# Antibody variants against ribosomal protein uS8

The target is small ribosomal subunit protein uS8 from the Parcubacteria group.

Target sequence: MYGDMLARIRNGLMRKLTRVKVPYSAADLAILEALVKYGYITQVVRKGRGVKRIIDIELKYGEDGAPAVTMIKLISKPSRRVYAGYRDIKRSRQGYGRYILSTPQGIKSDSEVRREKIGGEMLFEIW

Starting Fv, numbered sequentially along each chain: VH: QITLKESGPTLVKPTQTLTLTCTFSGFSLSTPVVKVSWIRQPPGKALEWLASISSKDEKSYNPSLKSRLTVTKDTSKNQVVLTMTNMDPVDTATYYCARNLSRFFAYWGQGTLVTVSS VL: DIQMTQSPSSLSTSVGDRVTITCRASQDIHINLAWYQQKPGKAPKLLIYDATKLRSGVASRFSGSGSGTDFTFTISSLQPEDVATYFCQQGLSKPSTFGQGTKLEIK

Predicted starting complex, target first:
Amino acid sequence: MYGDMLARIRNGLMRKLTRVKVPYSAADLAILEALVKYGYITQVVRKGRGVKRIIDIELKYGEDGAPAVTMIKLISKPSRRVYAGYRDIKRSRQGYGRYILSTPQGIKSDSEVRREKIGGEMLFEIW
Amino acid sequence: QITLKESGPTLVKPTQTLTLTCTFSGFSLSTPVVKVSWIRQPPGKALEWLASISSKDEKSYNPSLKSRLTVTKDTSKNQVVLTMTNMDPVDTATYYCARNLSRFFAYWGQGTLVTVSS
Amino acid sequence: DIQMTQSPSSLSTSVGDRVTITCRASQDIHINLAWYQQKPGKAPKLLIYDATKLRSGVASRFSGSGSGTDFTFTISSLQPEDVATYFCQQGLSKPSTFGQGTKLEIK
């Protein structure tokens, strides 16, 4: 469940940790790889085997030591999924943030889905 | 104001062990997420990353040189020490220590030229 | 290891001219690229990080663009103090690797 993974990232950043670890999930890894791509976290590495597999997440801090992620706001939850067409997605934080979506073509940002004209499930907002 | 300075021998004979000390101020290795790295530059050639050490004593090494490198820290003295064994003339370079900005190197020492010759 | 290849290896141009230097990664590095300036006898100076982000205190005439494998560094109007060697660096995978450099001179 990506909500727990995102909470571990937020808590790690508040504690100024270098790294956090989460249980392996292919869905979580796809989200994390997108966050690496967008510059919110530094790196992810799979470790271990079988049920002991983990994802080791290197957190990212900026020039003044401030976390690269200020806030994460969940949109979809297991009990309530939120979908949007590419025309319905507004800018996050007047352009300073991103909406992260699950699409048939993988994990995408609001700008990518708008450019590619695809919709999907709105997972969370990050800034 | 962040500063770093390299110190150690400038002339080393082949097969000897090089020990370099990076002394820094304006930050502490007790601060989370901070890393100090060693990077060298042979005359006229590209920079080569050697090793890094974090505030949590996490160490990483260039795989091509890993058997020859050791990096340690002394947080109370604001120092990081690089040891490189079995020096060879091809190891002649300016050696830098640097502090990170994420995966990049934002603050550098002035460098120290280490010459390896008989 | 990820190889970083710069082009050109040297460049001579006039004050006020636009300067463009390219860097190619042997693998997709997304935005994990930095540009450095190095003057003779001095340590490198970080100018651009995360491919496009200008470091605090760096002049606005410097910029970076690109993602994936192809990256461009630009000086919009060359100044006399910009004579230096410029390097790219990938920060995605260890060992972190650097381009061979582009020596920039004024005609």

Every structure and outcome here comes from computational prediction, with nothing measured in a lab.

## VH S102G + VL D50Y + VL R55S

Which direction does binding move with VH S102G + VL D50Y + VL R55S?

Downward, by prediction, so the starting design remains the incumbent. The VL mutations remove the charges that form salt bridges with target K60 and E63, while VH S102 only grazes the target. The lost bridges are a plausible cause, but the mutations' effects cannot be separated.

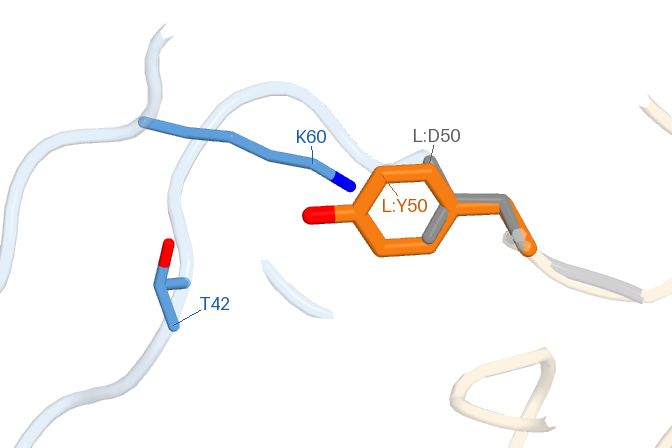
VL D50Y, overlaid on the incumbent's pose near target T42 and K60, with the old side chain gray, the new one orange and target residues blue. Each close-up shows one of several predicted models, with close polar atoms joined by dashes; a bond that most other predictions lack is treated as absent in the text.

## VH V33R

Is binding impaired by VH V33R?

Yes, predicted binding is impaired. Valine rests against target Y61, whereas the arginine candidate cannot be placed reliably. A long, charged side chain probably suits this aromatic contact poorly.

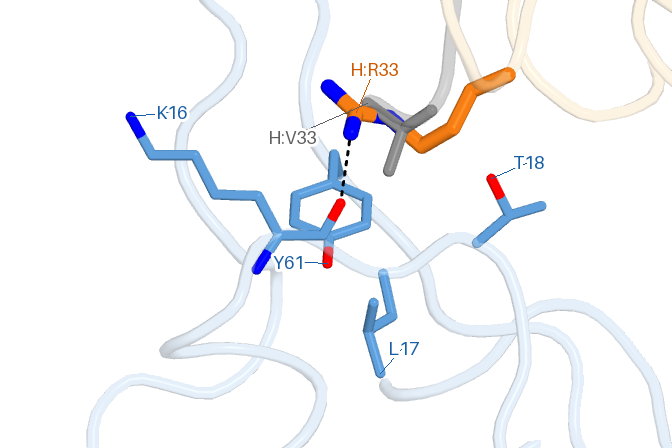
VH V33R beside target K16, L17, T18 and Y61.

## VL D50E

Would VL D50E strengthen the binder's grip?

No, the modelled grip weakens. Aspartate forms a salt bridge with target K60. Glutamate keeps the charge yet yields no dependable pose, suggesting that side-chain length matters here.

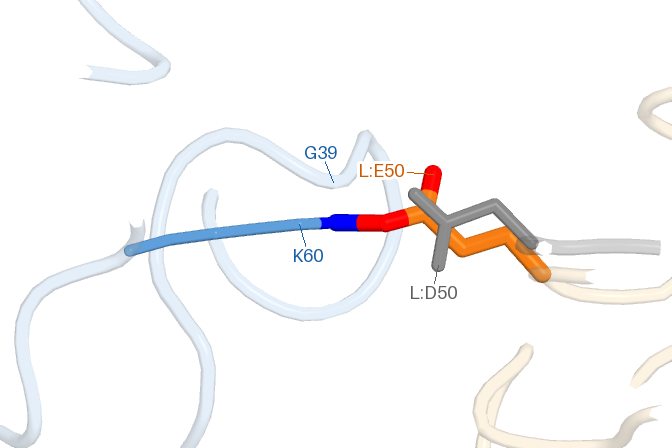
VL D50E near target G39 and K60.

## VH V33E

Is the VH V33E candidate a stronger binder?

No, it is predicted to be weaker, and its placement is uncertain. With both charges faring worse than valine, the contact with target Y61 appears to prefer a nonpolar partner.

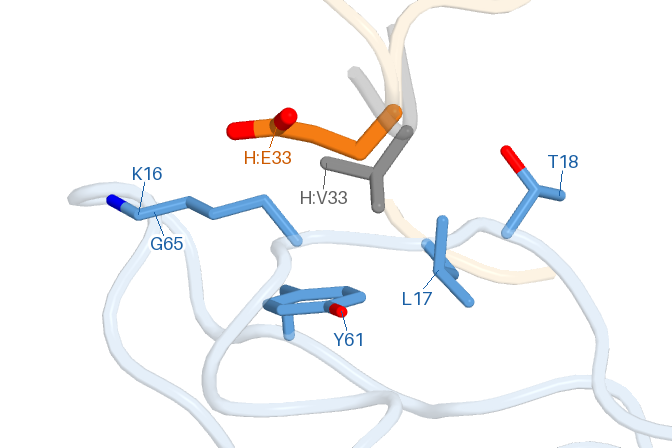
VH V33E among target K16, T18, Y61 and G65.

## VL L92N

I need a binder at least as good as the incumbent. Does VL L92N clear that bar?

No, its predicted binding falls short. Leucine only brushes target Q43, and the asparagine candidate has no reliable pose, so the contacts leave this loss unexplained.

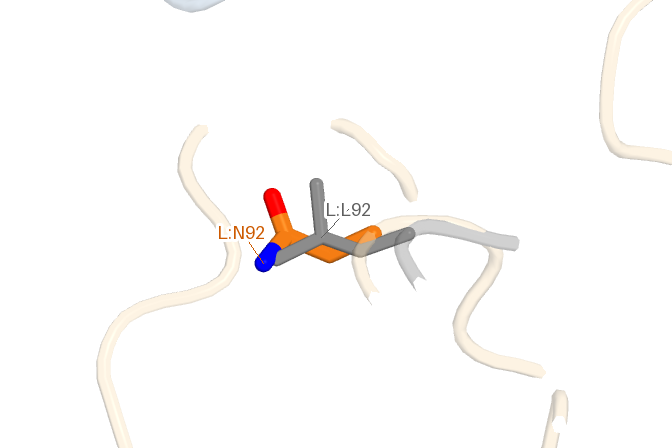
VL L92N, with no target residue close enough to draw.

## VL D50K

Does VL D50K gain or lose affinity compared with the incumbent?

It loses predicted affinity. The acidic partner of target K60 becomes another lysine, and no convincing pose emerges. Repulsion likely replaces attraction.

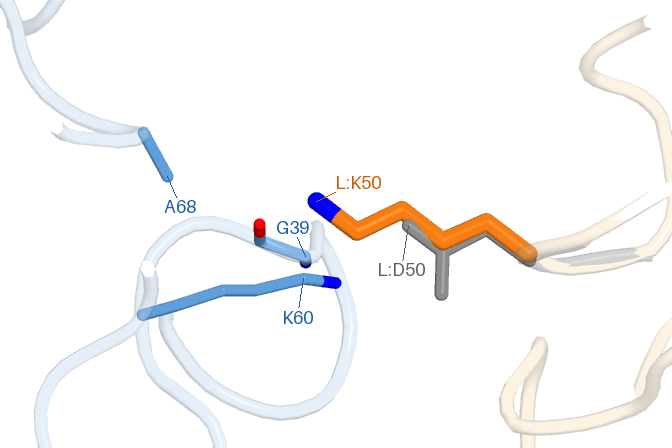
VL D50K, overlaid on the incumbent's pose near target G39, K60 and A68.

## VH S54Y

Which way does binding move with VH S54Y?

Upward, by prediction, and this candidate becomes the incumbent. Serine makes no steady contact, but tyrosine reaches target T18, R19 and E58, hydrogen bonding to the last. Its ring seems to fill unused space. The binder's own VH E58 also gains a salt bridge with target R19.

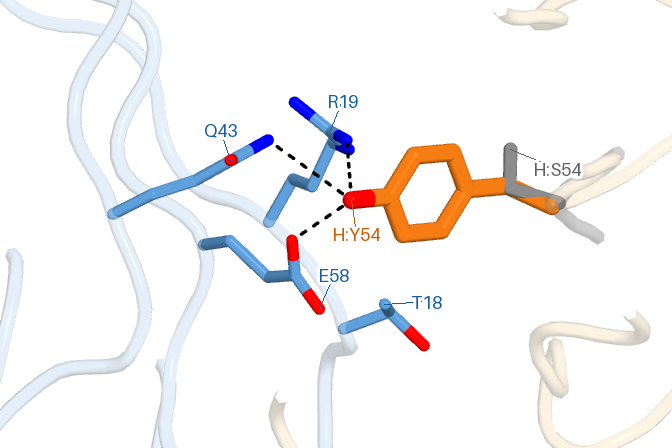
VH S54Y near target T18, R19, Q43 and E58, with the old binder overlaid on the new pose.

## VH S102W

Does VH S102W impair binding?

Yes, predicted binding is severely impaired. In the incumbent, serine hydrogen bonds to target T42 and sits against K60. Tryptophan gives no trustworthy pose and is probably too bulky for this polar spot.

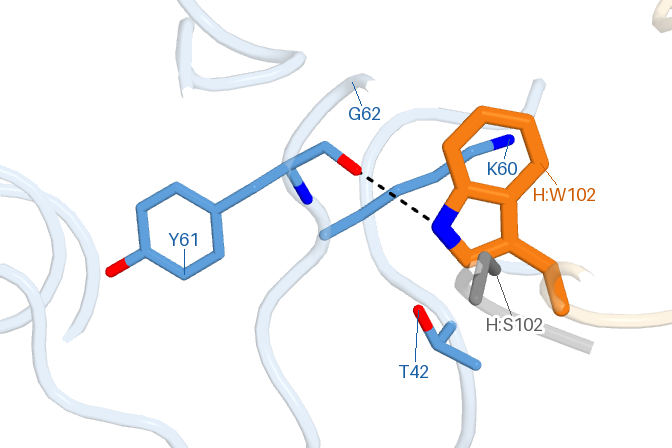
VH S102W beside target T42, K60, Y61 and G62.

## VH L101K + VH S102L + VL H30W

Would VH L101K + VH S102L + VL H30W tighten the grip?

No, the predicted grip is far weaker. In the incumbent, VH L101 lies against target G62 and E63, VH S102 hydrogen bonds to target T42, and VL H30 meets target K37. With all three changed and the pose uncertain, no single mutation can be blamed.

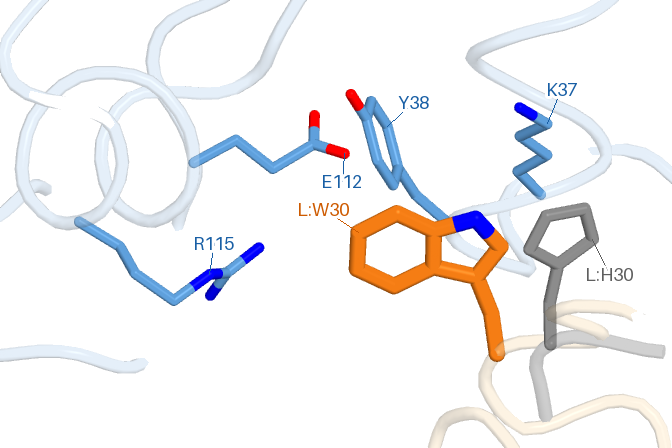
VL H30W near target K37, Y38, E112 and R115.

## VH V33I + VH E58D + VL K94R

Is VH V33I + VH E58D + VL K94R a stronger binder?

Yes, it is predicted to be stronger, and all three mutations carry forward. VH I33 presses against target K16 and Y61, where the incumbent's valine only skims T18. The shorter VH D58 keeps the bridge to target R19, gives up one to K47 and escapes the like charge of target D56. VL K94 barely reaches target Q43, and its replacement sits near the positive target R19. Better packing or reduced acid repulsion could contribute, but neither is isolated.

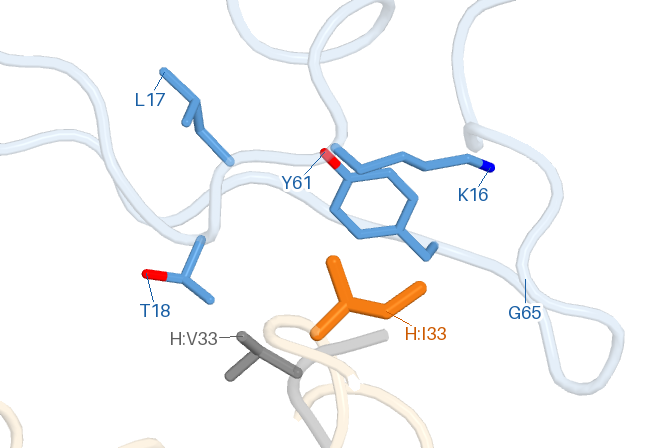
VH V33I near target K16, T18 and Y61, with the old binder overlaid on the new pose.

## VH L101K

Does VH L101K at least match the incumbent?

No, it falls short in predicted binding. Leucine covers target G62 and E63, while lysine retains only E63 and forms no salt bridge with it. Nonpolar packing seems more valuable here, even though VH R99 and A106 pick up contacts with target E63.

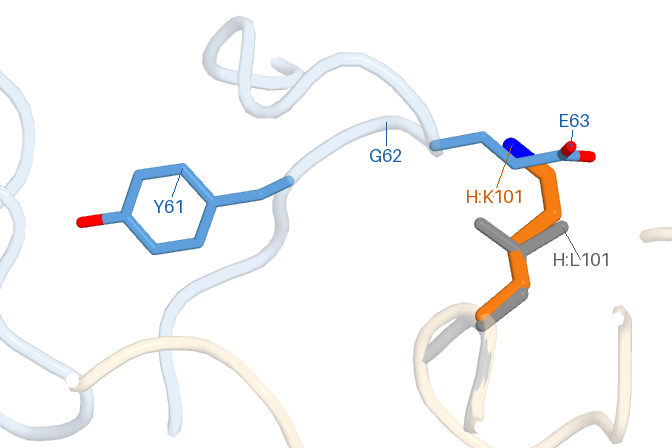
VH L101K beside target Y61, G62 and E63.

## VH D58R + VL I31L + VL R94W

Is affinity gained or lost with VH D58R + VL I31L + VL R94W?

Predicted affinity drops sharply, and the pose becomes unreliable. VH D58R puts a positive charge where an acid pairs with target R19, a plausible cause. However, VL I31, lightly touching target K37 through G39, and VL R94, near target R19, change too.

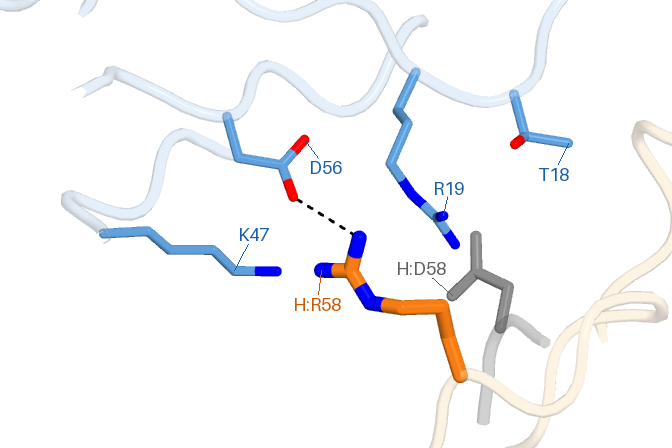
VH D58R near target T18, R19, K47 and D56.

## VL R55Y

Where does binding go with VL R55Y?

Predicted binding stays about flat, so the incumbent stands. A salt bridge to target E63 gives way to tyrosine packing. VL Y49 and the VL S56 backbone gain hydrogen bonds to that glutamate while VH Y107 loses its hold, and these exchanges may cancel out.

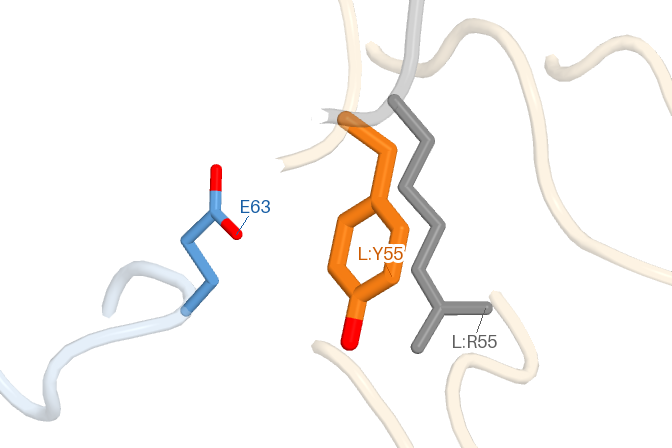
VL R55Y beside target E63.

## VH S102L

Is binding impaired by VH S102L alone?

Yes, modelled binding is greatly impaired. Leucine cannot supply serine's hydrogen bond to target T42, and the candidate finds no settled pose. This mutation could by itself account for the decline of the earlier candidate containing it.

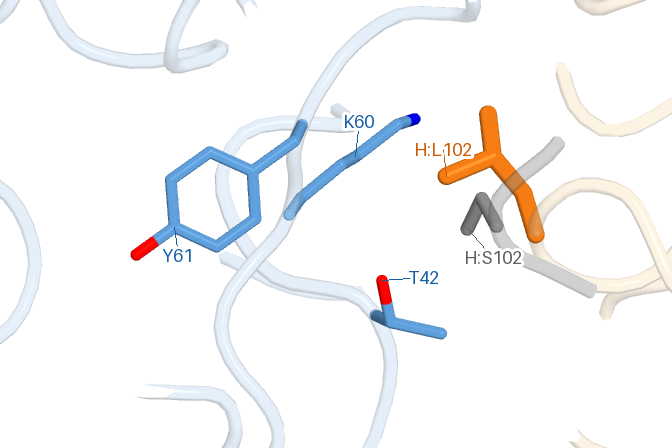
VH S102L near target T42, K60 and Y61.

## VH S102N

Would VH S102N strengthen the hold on the target?

Yes, predicted binding is far stronger, making this the incumbent. Asparagine stays against target K60 and trades the T42 hydrogen bond for one to the target Y61 backbone. VH R103 gains a salt bridge with target E58, which VH Y54 releases. Because asparagine and leucine are similar in size, hydrogen bonding likely explains their different outcomes.

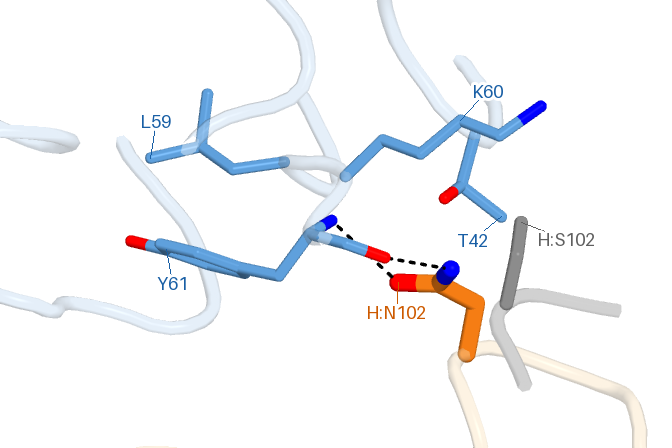
VH S102N among target T42, L59, K60 and Y61.

## VH D58E + VL H30Y + VL S93Y

Does VH D58E + VL H30Y + VL S93Y meet the incumbent's standard?

No, its computed binding falls short. VH E58 keeps the bridge to target R19 and adds K47, but again approaches the acidic target D56. VL Y30 keeps target K37 and exchanges V36 for Y38 and E112, while VL position 93 still makes no steady contact. The pose shifts and VH I33 loses its packing, which may outweigh the new contacts.

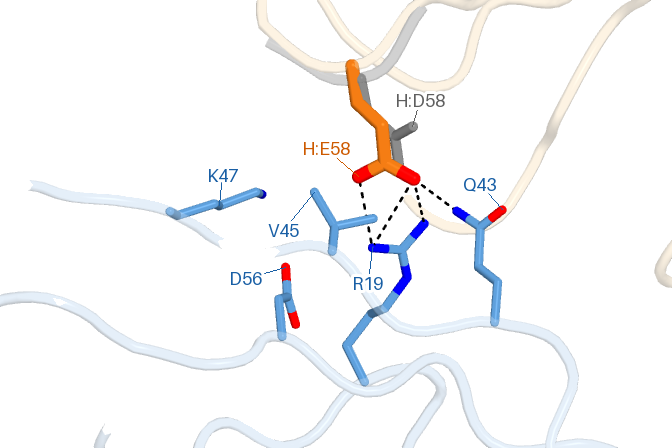
VH D58E near target R19, Q43, K47 and D56, with the old binder overlaid on the new pose.

## VH I33V

If matching the incumbent is the bar, does VH I33V clear it?

Yes, predicted binding is about equal, though the incumbent keeps isoleucine. Both side chains nestle against target K16 and Y61, so the extra carbon appears dispensable in this setting.

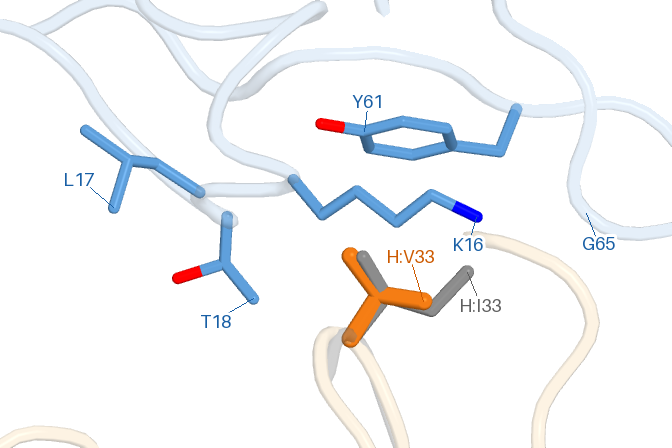
VH I33V near target K16, L17, T18 and Y61.

## What does this target want from a binder?

The best design carries VH V33I + VH S54Y + VH E58D + VH S102N + VL K94R. Its interface is confidently modelled, and its predicted binding is far better than at the start.

Final sequence: VH: QITLKESGPTLVKPTQTLTLTCTFSGFSLSTPIVKVSWIRQPPGKALEWLASIYSKDDKSYNPSLKSRLTVTKDTSKNQVVLTMTNMDPVDTATYYCARNLNRFFAYWGQGTLVTVSS VL: DIQMTQSPSSLSTSVGDRVTITCRASQDIHINLAWYQQKPGKAPKLLIYDATKLRSGVASRFSGSGSGTDFTFTISSLQPEDVATYFCQQGLSRPSTFGQGTKLEIK

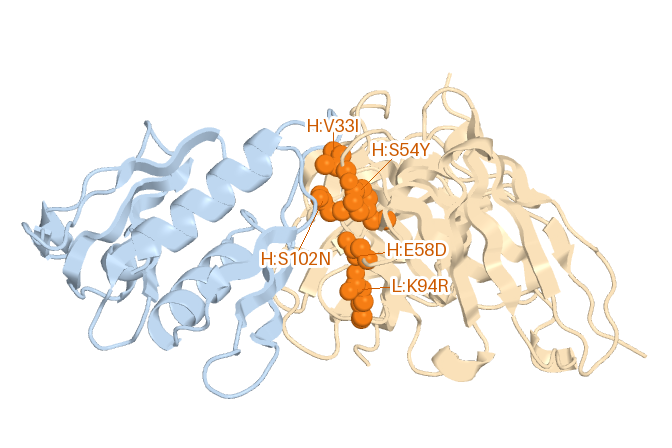
The whole final complex, with the target pale blue, the binder pale orange and side chains that differ from the start as orange spheres.

The predictions favor a close fit along the target loop from K60 to E63. That means a compact hydrogen-bonding residue at VH 102, best of all asparagine, leucine at VH 101, and aspartate at VL 50 to pair with target K60. VL 55 accepts either arginine or tyrosine.

Around target K16 to R19, they favor valine or isoleucine at VH 33 and tyrosine at VH 54. Aspartate at VH 58 appears to suit target R19, although that position changes only alongside others. VH K35, VH R103 and VL R94 all form salt bridges with target E58 in the final model, but their separate contributions are untested.

The predictions disfavor tryptophan or leucine at VH 102, charge at VH 33, lysine at VH 101, a longer or oppositely charged side chain at VL 50, and asparagine at VL 92.